# Tuning a nanobody against ribosomal protein uL18

The target was uL18, a protein of the large ribosomal subunit, from Candidatus Berkelbacteria.

Target sequence, possibly a single domain: MYQVPNRTTKRLARVRRIRAKLQGTAMRPRLSVHRSLTTLSAQLINDELGQTILAADSRGLTGKPVEKATLLGKKLADLAKTAGVAQIVFDRRGYKYHGQISSLATALRANGLEF

The site combined a loop at Ala26 to Arg28, a loop and strand from Glu48 to Leu54, a helix end and loop from Lys81 to Gln87, and the area around Glu114. The binder was a 120-residue nanobody, numbered sequentially rather than by an antibody scheme.

Starting nanobody: QVQLVESGGGLVQAGGSLRLSCAASGSTSGIKLMGWYRQAPGKQREVVATSLLTIITQYADSVKGRFTISRDNDKNTVDLQMNNLKPEDTADYYCRADSGGYGRPIRSYWGQGTQVTVSS

Computed backbone of the complex, before any changes:
Amino acid sequence: MYQVPNRTTKRLARVRRIRAKLQGTAMRPRLSVHRSLTTLSAQLINDELGQTILAADSRGLTGKPVEKATLLGKKLADLAKTAGVAQIVFDRRGYKYHGQISSLATALRANGLEF
Amino acid sequence: QVQLVESGGGLVQAGGSLRLSCAASGSTSGIKLMGWYRQAPGKQREVVATSLLTIITQYADSVKGRFTISRDNDKNTVDLQMNNLKPEDTADYYCRADSGGYGRPIRSYWGQGTQVTVSS
Repeated sequence: MYQVPNRTTKRLARVRRIRAKLQGTAMRPRLSVHRSLTTLSAQLINDELGQTILAADSRGLTGKPVEKATLLGKKLADLAKTAGVAQIVFDRRGYKYHGQISSLATALRANGLEF
Repeated sequence: QVQLVESGGGLVQAGGSLRLSCAASGSTSGIKLMGWYRQAPGKQREVVATSLLTIITQYADSVKGRFTISRDNDKNTVDLQMNNLKPEDTADYYCRADSGGYGRPIRSYWGQGTQVTVSS
């Protein structure tokens, strides 16, 4: 709706530099996490194309939220391995590294993804 | 070390078709990603299409529905069928292959390029 002015600033250049560390590629995609009241989801993103490679969520998984996050991590790691993805950039999107987010990350690593 | 050799470029009228081919040789067993990039005069190199283990294919929005990437892992080749070519598709086209992962560093290899010119 309301747009920020189009002028380049020192702060914007620094923000772009920080975000470049999270840029995903086809060989090392960015895993971006989203959490709602009822659902945890994640996408593997190829930022060179601005396109999603794989996505999965916790719908249909059973258990408490952190148990669902663990199952989601296994599900995503299995999909990624089948697709030939071994390395990712983990993007927790500002969520704190605990609870569901840490359970997801632990399960991804336990099932063979490197980050 | 992997060597990539492109072929199939040339001059074509708008609306026409070309098929690019890229063959990989050398230590090819570790190749996971193969794809096509392009660079038009005065522009930065951009991704056109990628194929990860023939399972995940992705295309730039500007070529979706017109270009098709195909890959033969037995022959270590990747082809790009380009249909309904437009003058804006004029560029040098480069083959790329990436190897690594699973505890090994990712390495990227590039071909020498093949030029595509689409005249109106």

All structures and binding effects here came from computation, not experiment. Each round was compared with the reference, the best design up to that point.

## Round 1: I56Y

I56Y was predicted to be very damaging. In CDR2, Ile56 had rested against the target's Ile53 and Ala83, and with tyrosine no reliable binding mode emerged. The ring was probably too bulky for that spot.

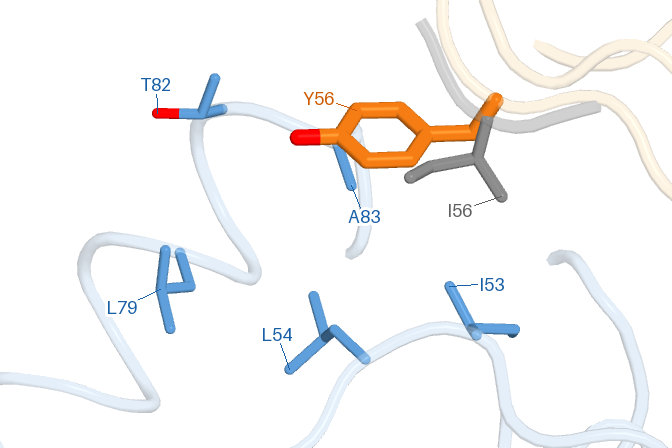
I56Y near target Ile53 and Ala83, with the old side chain gray, the new one orange and target residues blue. Here and below, any dashes link polar atoms that lie close in one sampled model; only those that persist from model to model count as bonds in the text.

## Round 2: I55F, D98V, G101W

Together, I55F, D98V and G101W ranked far worse. Ile55 had touched target Ala83, Asp98 had lain against target Met27, and Gly101 had grazed target Ala86 and Gln87. The variant could not be placed with confidence, and no single change could be blamed.

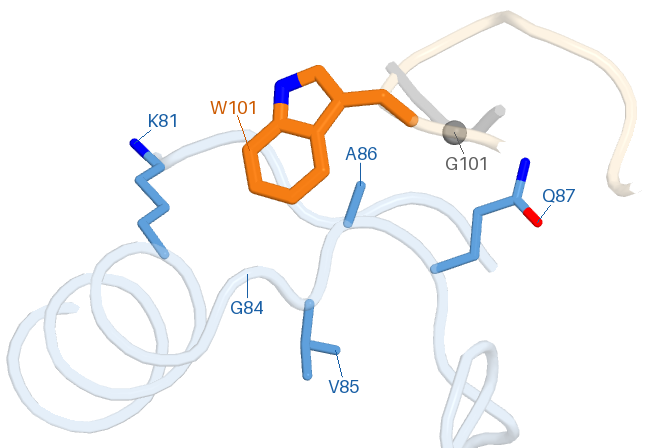
G101W beside target Ala86 and Gln87.

## Round 3: I106G

With I106G, predicted binding fell sharply. Ile106, in CDR3, had nestled against the target's Met27, Arg28 and Gln87. Glycine has no side chain to fill that space, which likely explained why the complex became uncertain.

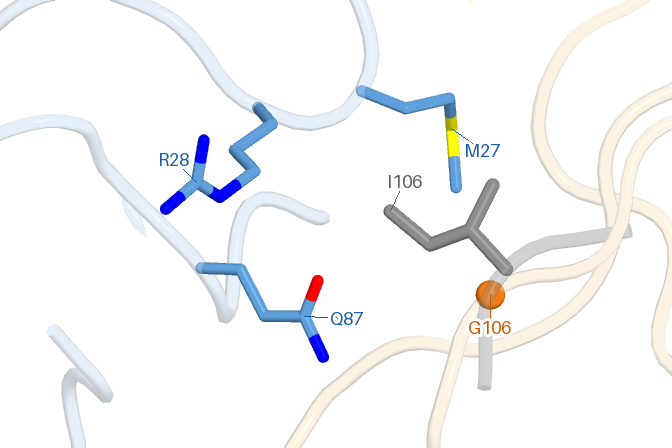
I106G near target Met27, Arg28 and Gln87.

## Round 4: I56F, Q58Y, R96Y

The combination of I56F, Q58Y and R96Y ranked much worse, with no dependable pose. It put another ring at position 56 and replaced two polar anchors: Gln58, hydrogen-bonded to target Asn46 and the Thr52 backbone, and Arg96, salt-bridged to target Glu48. Any of these could have hurt.

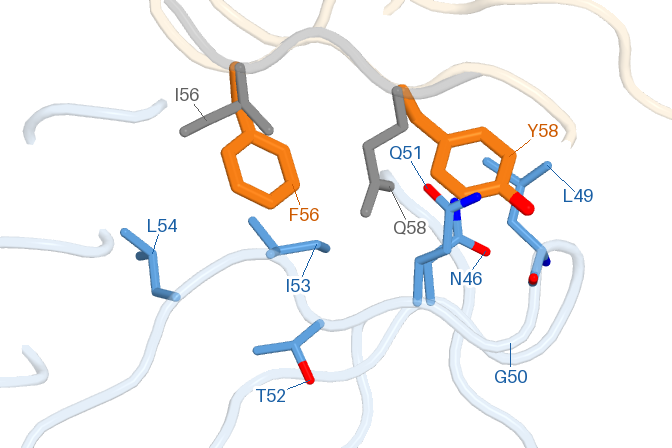
Q58Y and I56F laid onto the earlier pose, near target Asn46, Thr52 and Ile53.

## Round 5: S99M, G101Y, Y102W

S99M, G101Y and Y102W were predicted to be tolerated, and the reference stayed. Met99 only brushed target Met27, as did Tyr101 with target Gln87. Tyr102 had leaned on target Ala86, whereas Trp102 lay against Gly112, Leu113 and Glu114. This part of CDR3 apparently had room for large side chains.

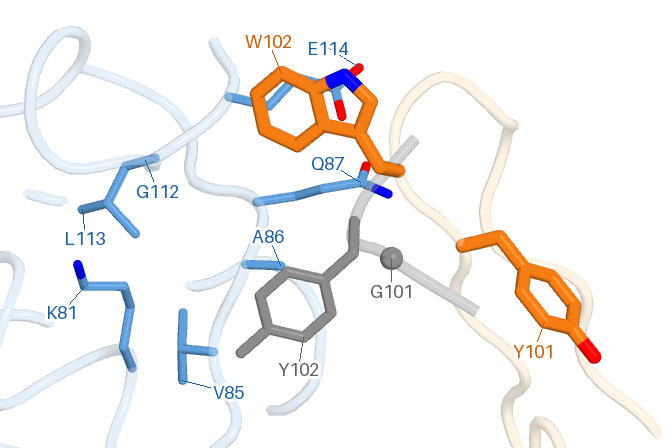
Y102W and G101Y near target Ala86, Gln87 and Glu114.

## Round 6: L33F, R96N, R104T

A steep drop in rank followed L33F, R96N and R104T, and the binding mode became unclear. Leu33 had covered target Ala26 and Met27, while Arg104 had hardly reached target Gln87. Neutral asparagine could not keep Arg96's salt bridge to target Glu48, a plausible but unisolated cause.

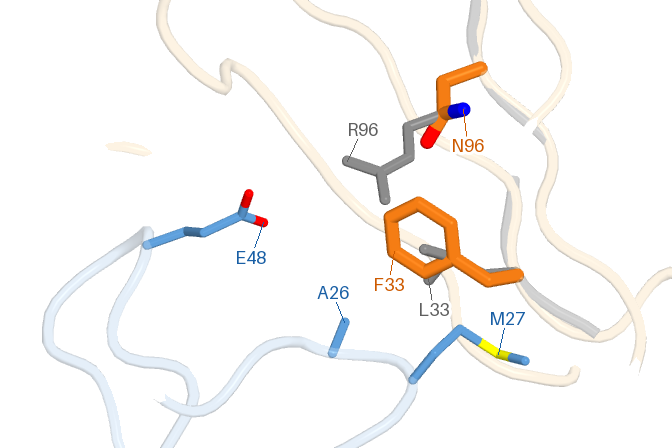
L33F and R96N laid onto the earlier pose, near target Ala26, Met27 and Glu48.

## Round 7: Q58L

Q58L ranked worse and gave no trustworthy complex. Leucine might have matched glutamine's packing against target Leu49, but could not hydrogen-bond to the target's Asn46 or Thr52 backbone. The amide therefore seemed to matter.

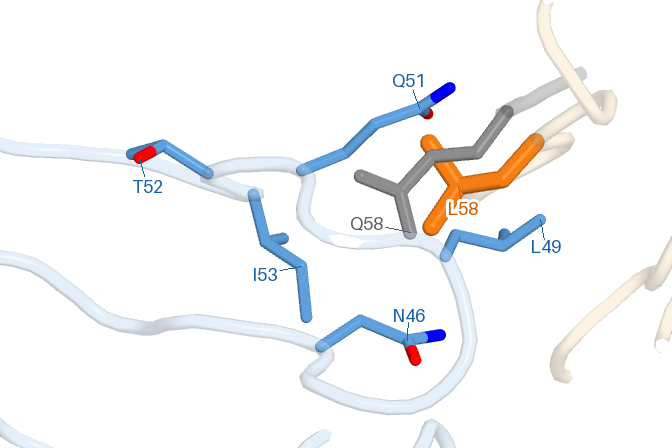
Q58L beside target Asn46, Leu49 and Thr52.

## Round 8: I106Y

I106Y was predicted to be severely damaging. No convincing arrangement replaced isoleucine's contacts with target Met27, Arg28 and Gln87. Since glycine had also fared badly, the position appeared to need a medium-sized hydrophobic side chain.

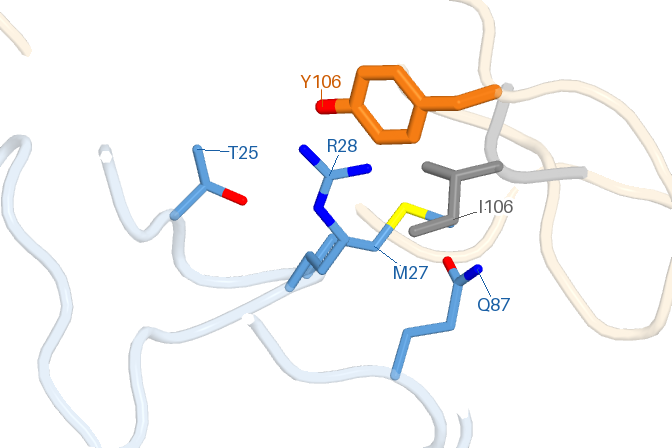
I106Y near target Met27, Arg28 and Gln87.

## Round 9: D98E

D98E ranked better and became the reference. Both acids sat against target Met27. Glutamate's extra methylene may have suited that greasy neighbor, although the contacts showed no clear difference.

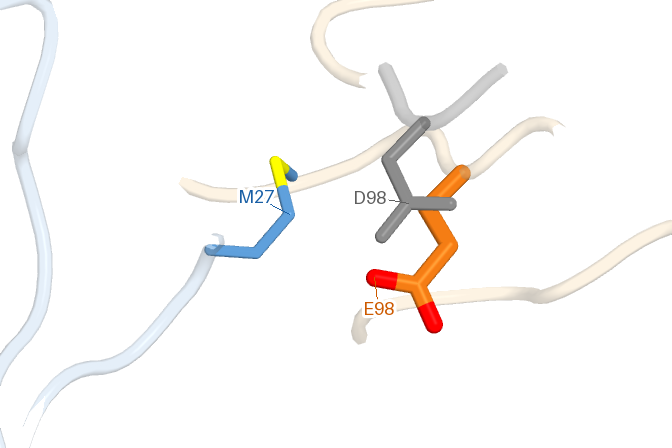
D98E next to target Met27.

## Round 10: I56P, Y102I, R104I

I56P, Y102I and R104I were predicted to be advantageous as a set and were carried forward. Pro56 gave up isoleucine's contacts, Ile102 added target Lys81 to the packing on Ala86, and the Ile104 backbone hydrogen-bonded to target Gln87.

Elsewhere, the binder's Lys32, Leu53 and Thr54 gained contact with the target's Gly84, Ala83 and Thr82, respectively. Hydrogen bonds from Gln58 to target Asn46 and from Asp61 to target Gln51 disappeared. A closer fit around the helix end may have outweighed those losses, but no change could be credited alone.

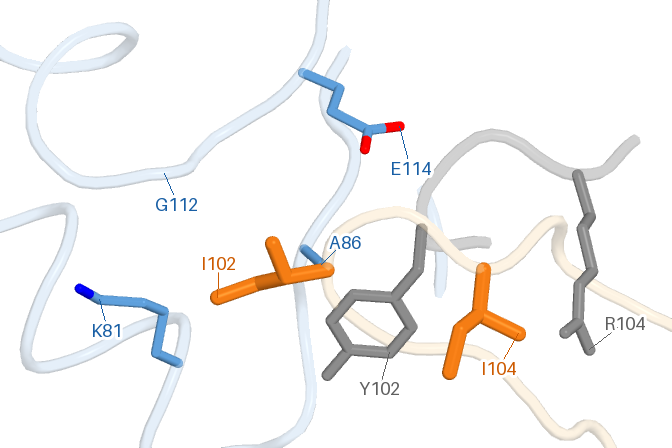
Y102I and R104I near target Lys81, Ala86 and Glu114.

## Round 11: L52F, T54W, I102F

L52F, T54W and I102F ranked far below the reference. Phe52 pressed on target Ala26, Met27 and Val85, which leucine had only skimmed. Trp54 shifted from target Thr82 to Ala83, and Phe102 traded target Lys81 for Gly84. The binder's Lys32 and Leu53 lost their recently gained contacts, suggesting that the added bulk disturbed the fit.

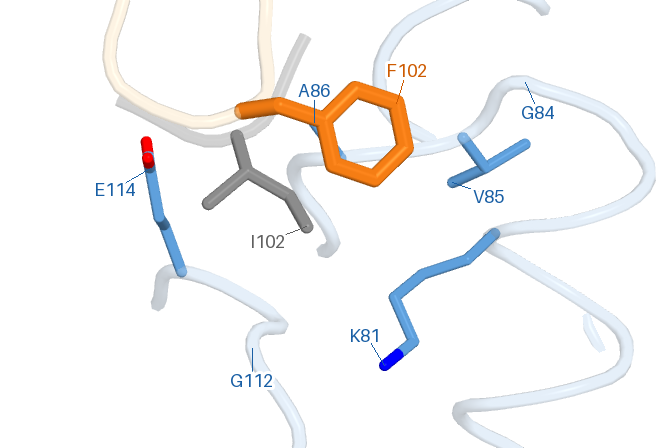
I102F near target Lys81, Gly84 and Ala86.

## Round 12: I55Y

The prediction for I55Y was heavily damaging. Tyrosine kept isoleucine's packing on target Ile53, Leu54 and Ala83, and even added hydrogen bonds to the strand's backbone. However, the binder's Lys32, Thr54 and Gln58 each lost packing, although Thr54 gained a hydrogen bond. Accommodating the ring may have displaced its neighbors.

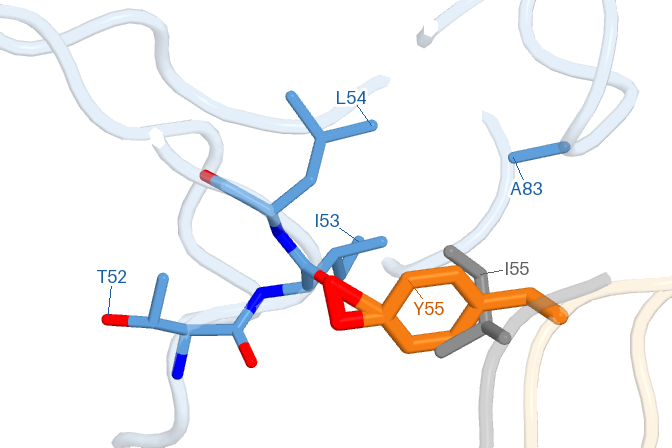
I55Y against target Ile53, Leu54 and Ala83.

## Round 13: L52P, G100S, G103Q

With L52P, G100S and G103Q, the design ranked far worse and adopted a different pose. Pro52 met target Thr106 and Ala110, away from the original site. Ser100 and Gln103 made no lasting contact, and Gly103's backbone hydrogen bond to target Glu114 was gone. Altered loop shapes were a possible cause.

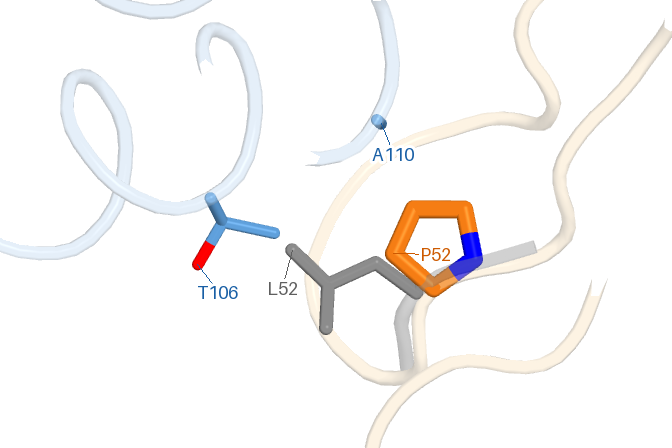
L52P near target Thr106 and Ala110, with the old binder laid onto the new pose.

## Round 14: L52V, L53Y, Y59A

L52V, L53Y and Y59A were jointly predicted to be very damaging, leaving the pose unresolved. The binder's Leu52 had made only glancing contacts, its Leu53 had sat on target Ala83, and its Tyr59 backbone had bonded to target Gln51. Crowding at Ala83 was one possible explanation.

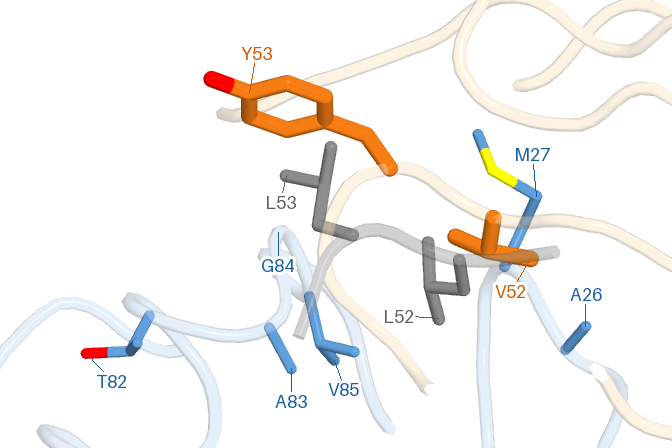
L52V and L53Y near target Met27, Ala83 and Val85.

## Round 15: I55P, Q58E, G101E

I55P, Q58E and G101E ranked worse. Pro55 lost isoleucine's packing, Glu58 hydrogen-bonded to target Asn46 instead of the Thr52 backbone, and Glu101 lacked glycine's backbone bond to target Gln87. The binder's Leu52 gained contacts, but Ile102's packing and Arg96's salt bridge vanished, probably a poor trade.

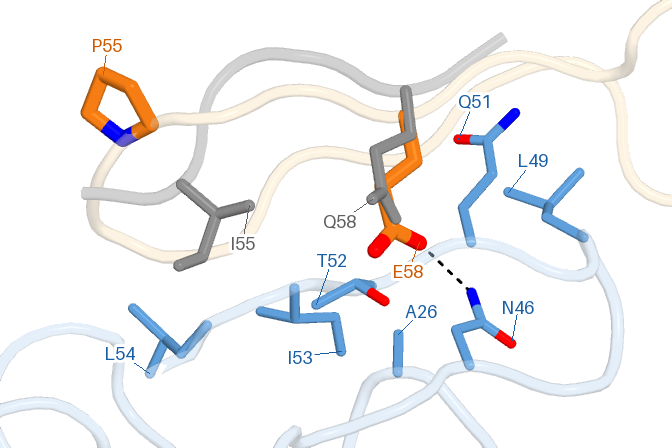
Q58E and I55P near target Asn46, Leu49 and Ile53.

## Round 16: I55V

I55V was predicted to be tolerated, without displacing the reference. Valine still touched target Ile53 but no longer reached Leu54 or Ala83. A compact, branched side chain seemed sufficient here.

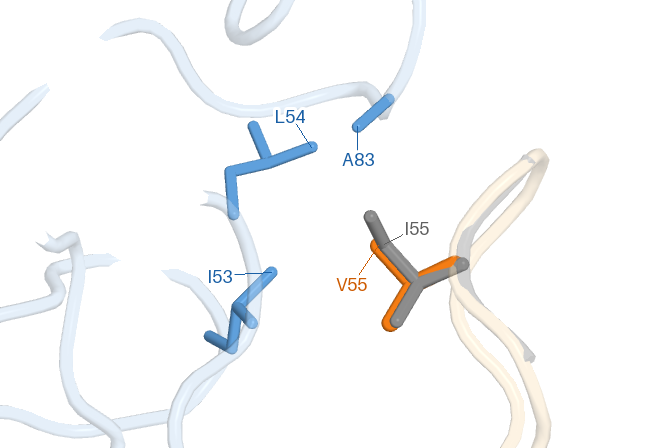
I55V near target Ile53, Leu54 and Ala83.

## Round 17: G103S

G103S ranked far worse. Serine kept the backbone hydrogen bond to target Glu114 and added one from its side chain, yet the binder's Lys32, Ile55 and Gln58 each lost packing. The loop may have depended on a backbone shape that glycine adopts most easily.

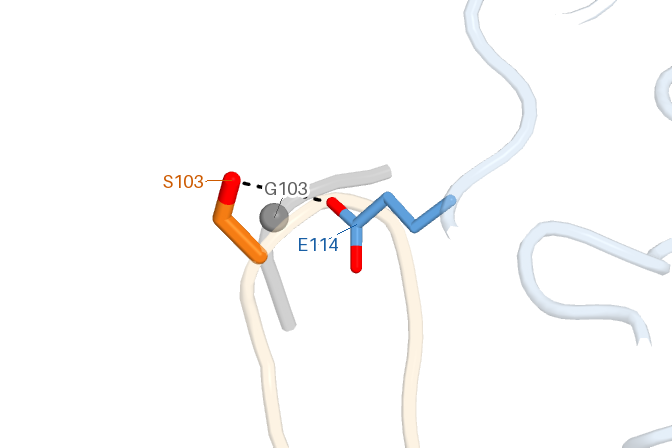
G103S beside target Glu114.

## Round 18: T57E

T57E was predicted to be advantageous and became the reference. Neither threonine nor glutamate at this CDR2 position touched the target consistently, so the contacts did not explain the gain.

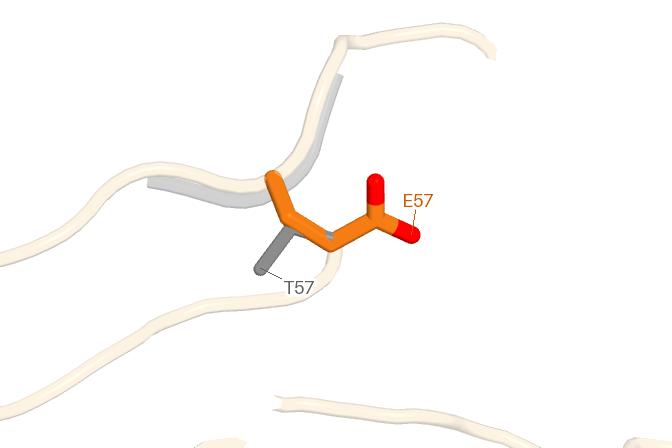
T57E, with no target residue close enough to be drawn.

## Round 19: Y59S

Y59S ranked about the same and was not kept. The hydrogen bond to target Gln51 came from the backbone, so serine preserved it, although the binder's Tyr37 lost packing against target Glu48. The ring at position 59 appeared dispensable.

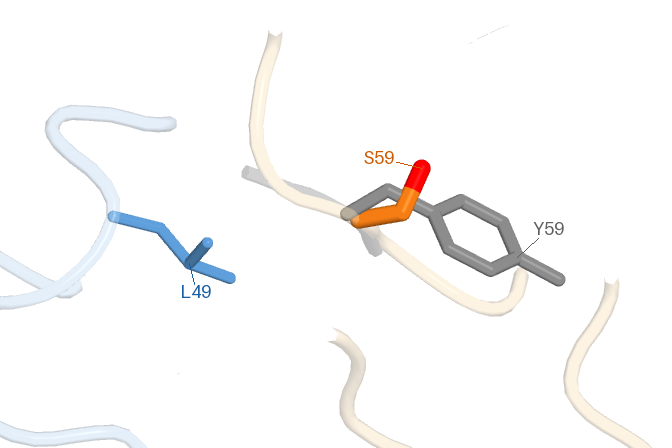
Y59S near target Leu49.

## What this target wants from a binder

The best design came from round 18 and carried I56P, T57E, D98E, Y102I and R104I. It ranked far better than the start, with a confidently predicted interface.

Final nanobody: QVQLVESGGGLVQAGGSLRLSCAASGSTSGIKLMGWYRQAPGKQREVVATSLLTIPEQYADSVKGRFTISRDNDKNTVDLQMNNLKPEDTADYYCRAESGGIGIPIRSYWGQGTQVTVSS

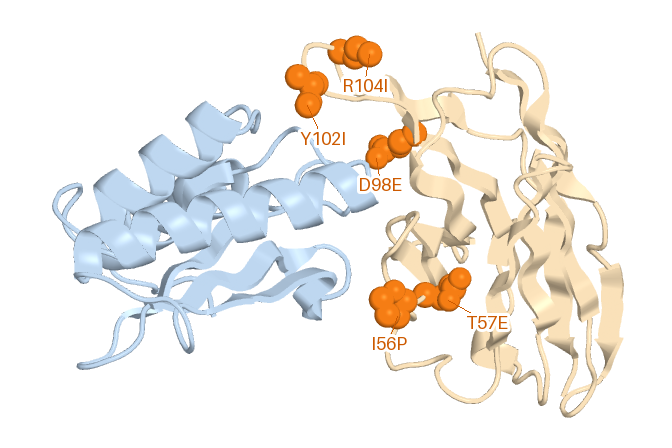
The final complex, with the target pale blue, the binder pale orange and side chains that differ from the start as orange spheres.

The predictions favored moderately sized hydrophobic side chains: Ile106 against target Met27, Arg28 and Gln87, and isoleucine or valine at position 55 against target Ile53. The best design also set Leu33 and Glu98 against target Met27, and its Leu53, Thr54 and Ile102 around the target's helix end and the following loop.

Among polar contacts, they favored glutamine at position 58 for the target's Thr52 backbone and glycine at 103 for target Glu114. Arg96's salt bridge to target Glu48 persisted in the best design, though arginine was never replaced alone. The binder's backbone supplied further hydrogen bonds, from position 59 to target Gln51 and from 101 and 104 to target Gln87.

The predictions argued against aromatic rings at binder positions 55, 56 and 106, removing the side chain at 106, and replacing Gln58 or Gly103. They did not reward extra hydrogen bonds that came at the cost of packing elsewhere.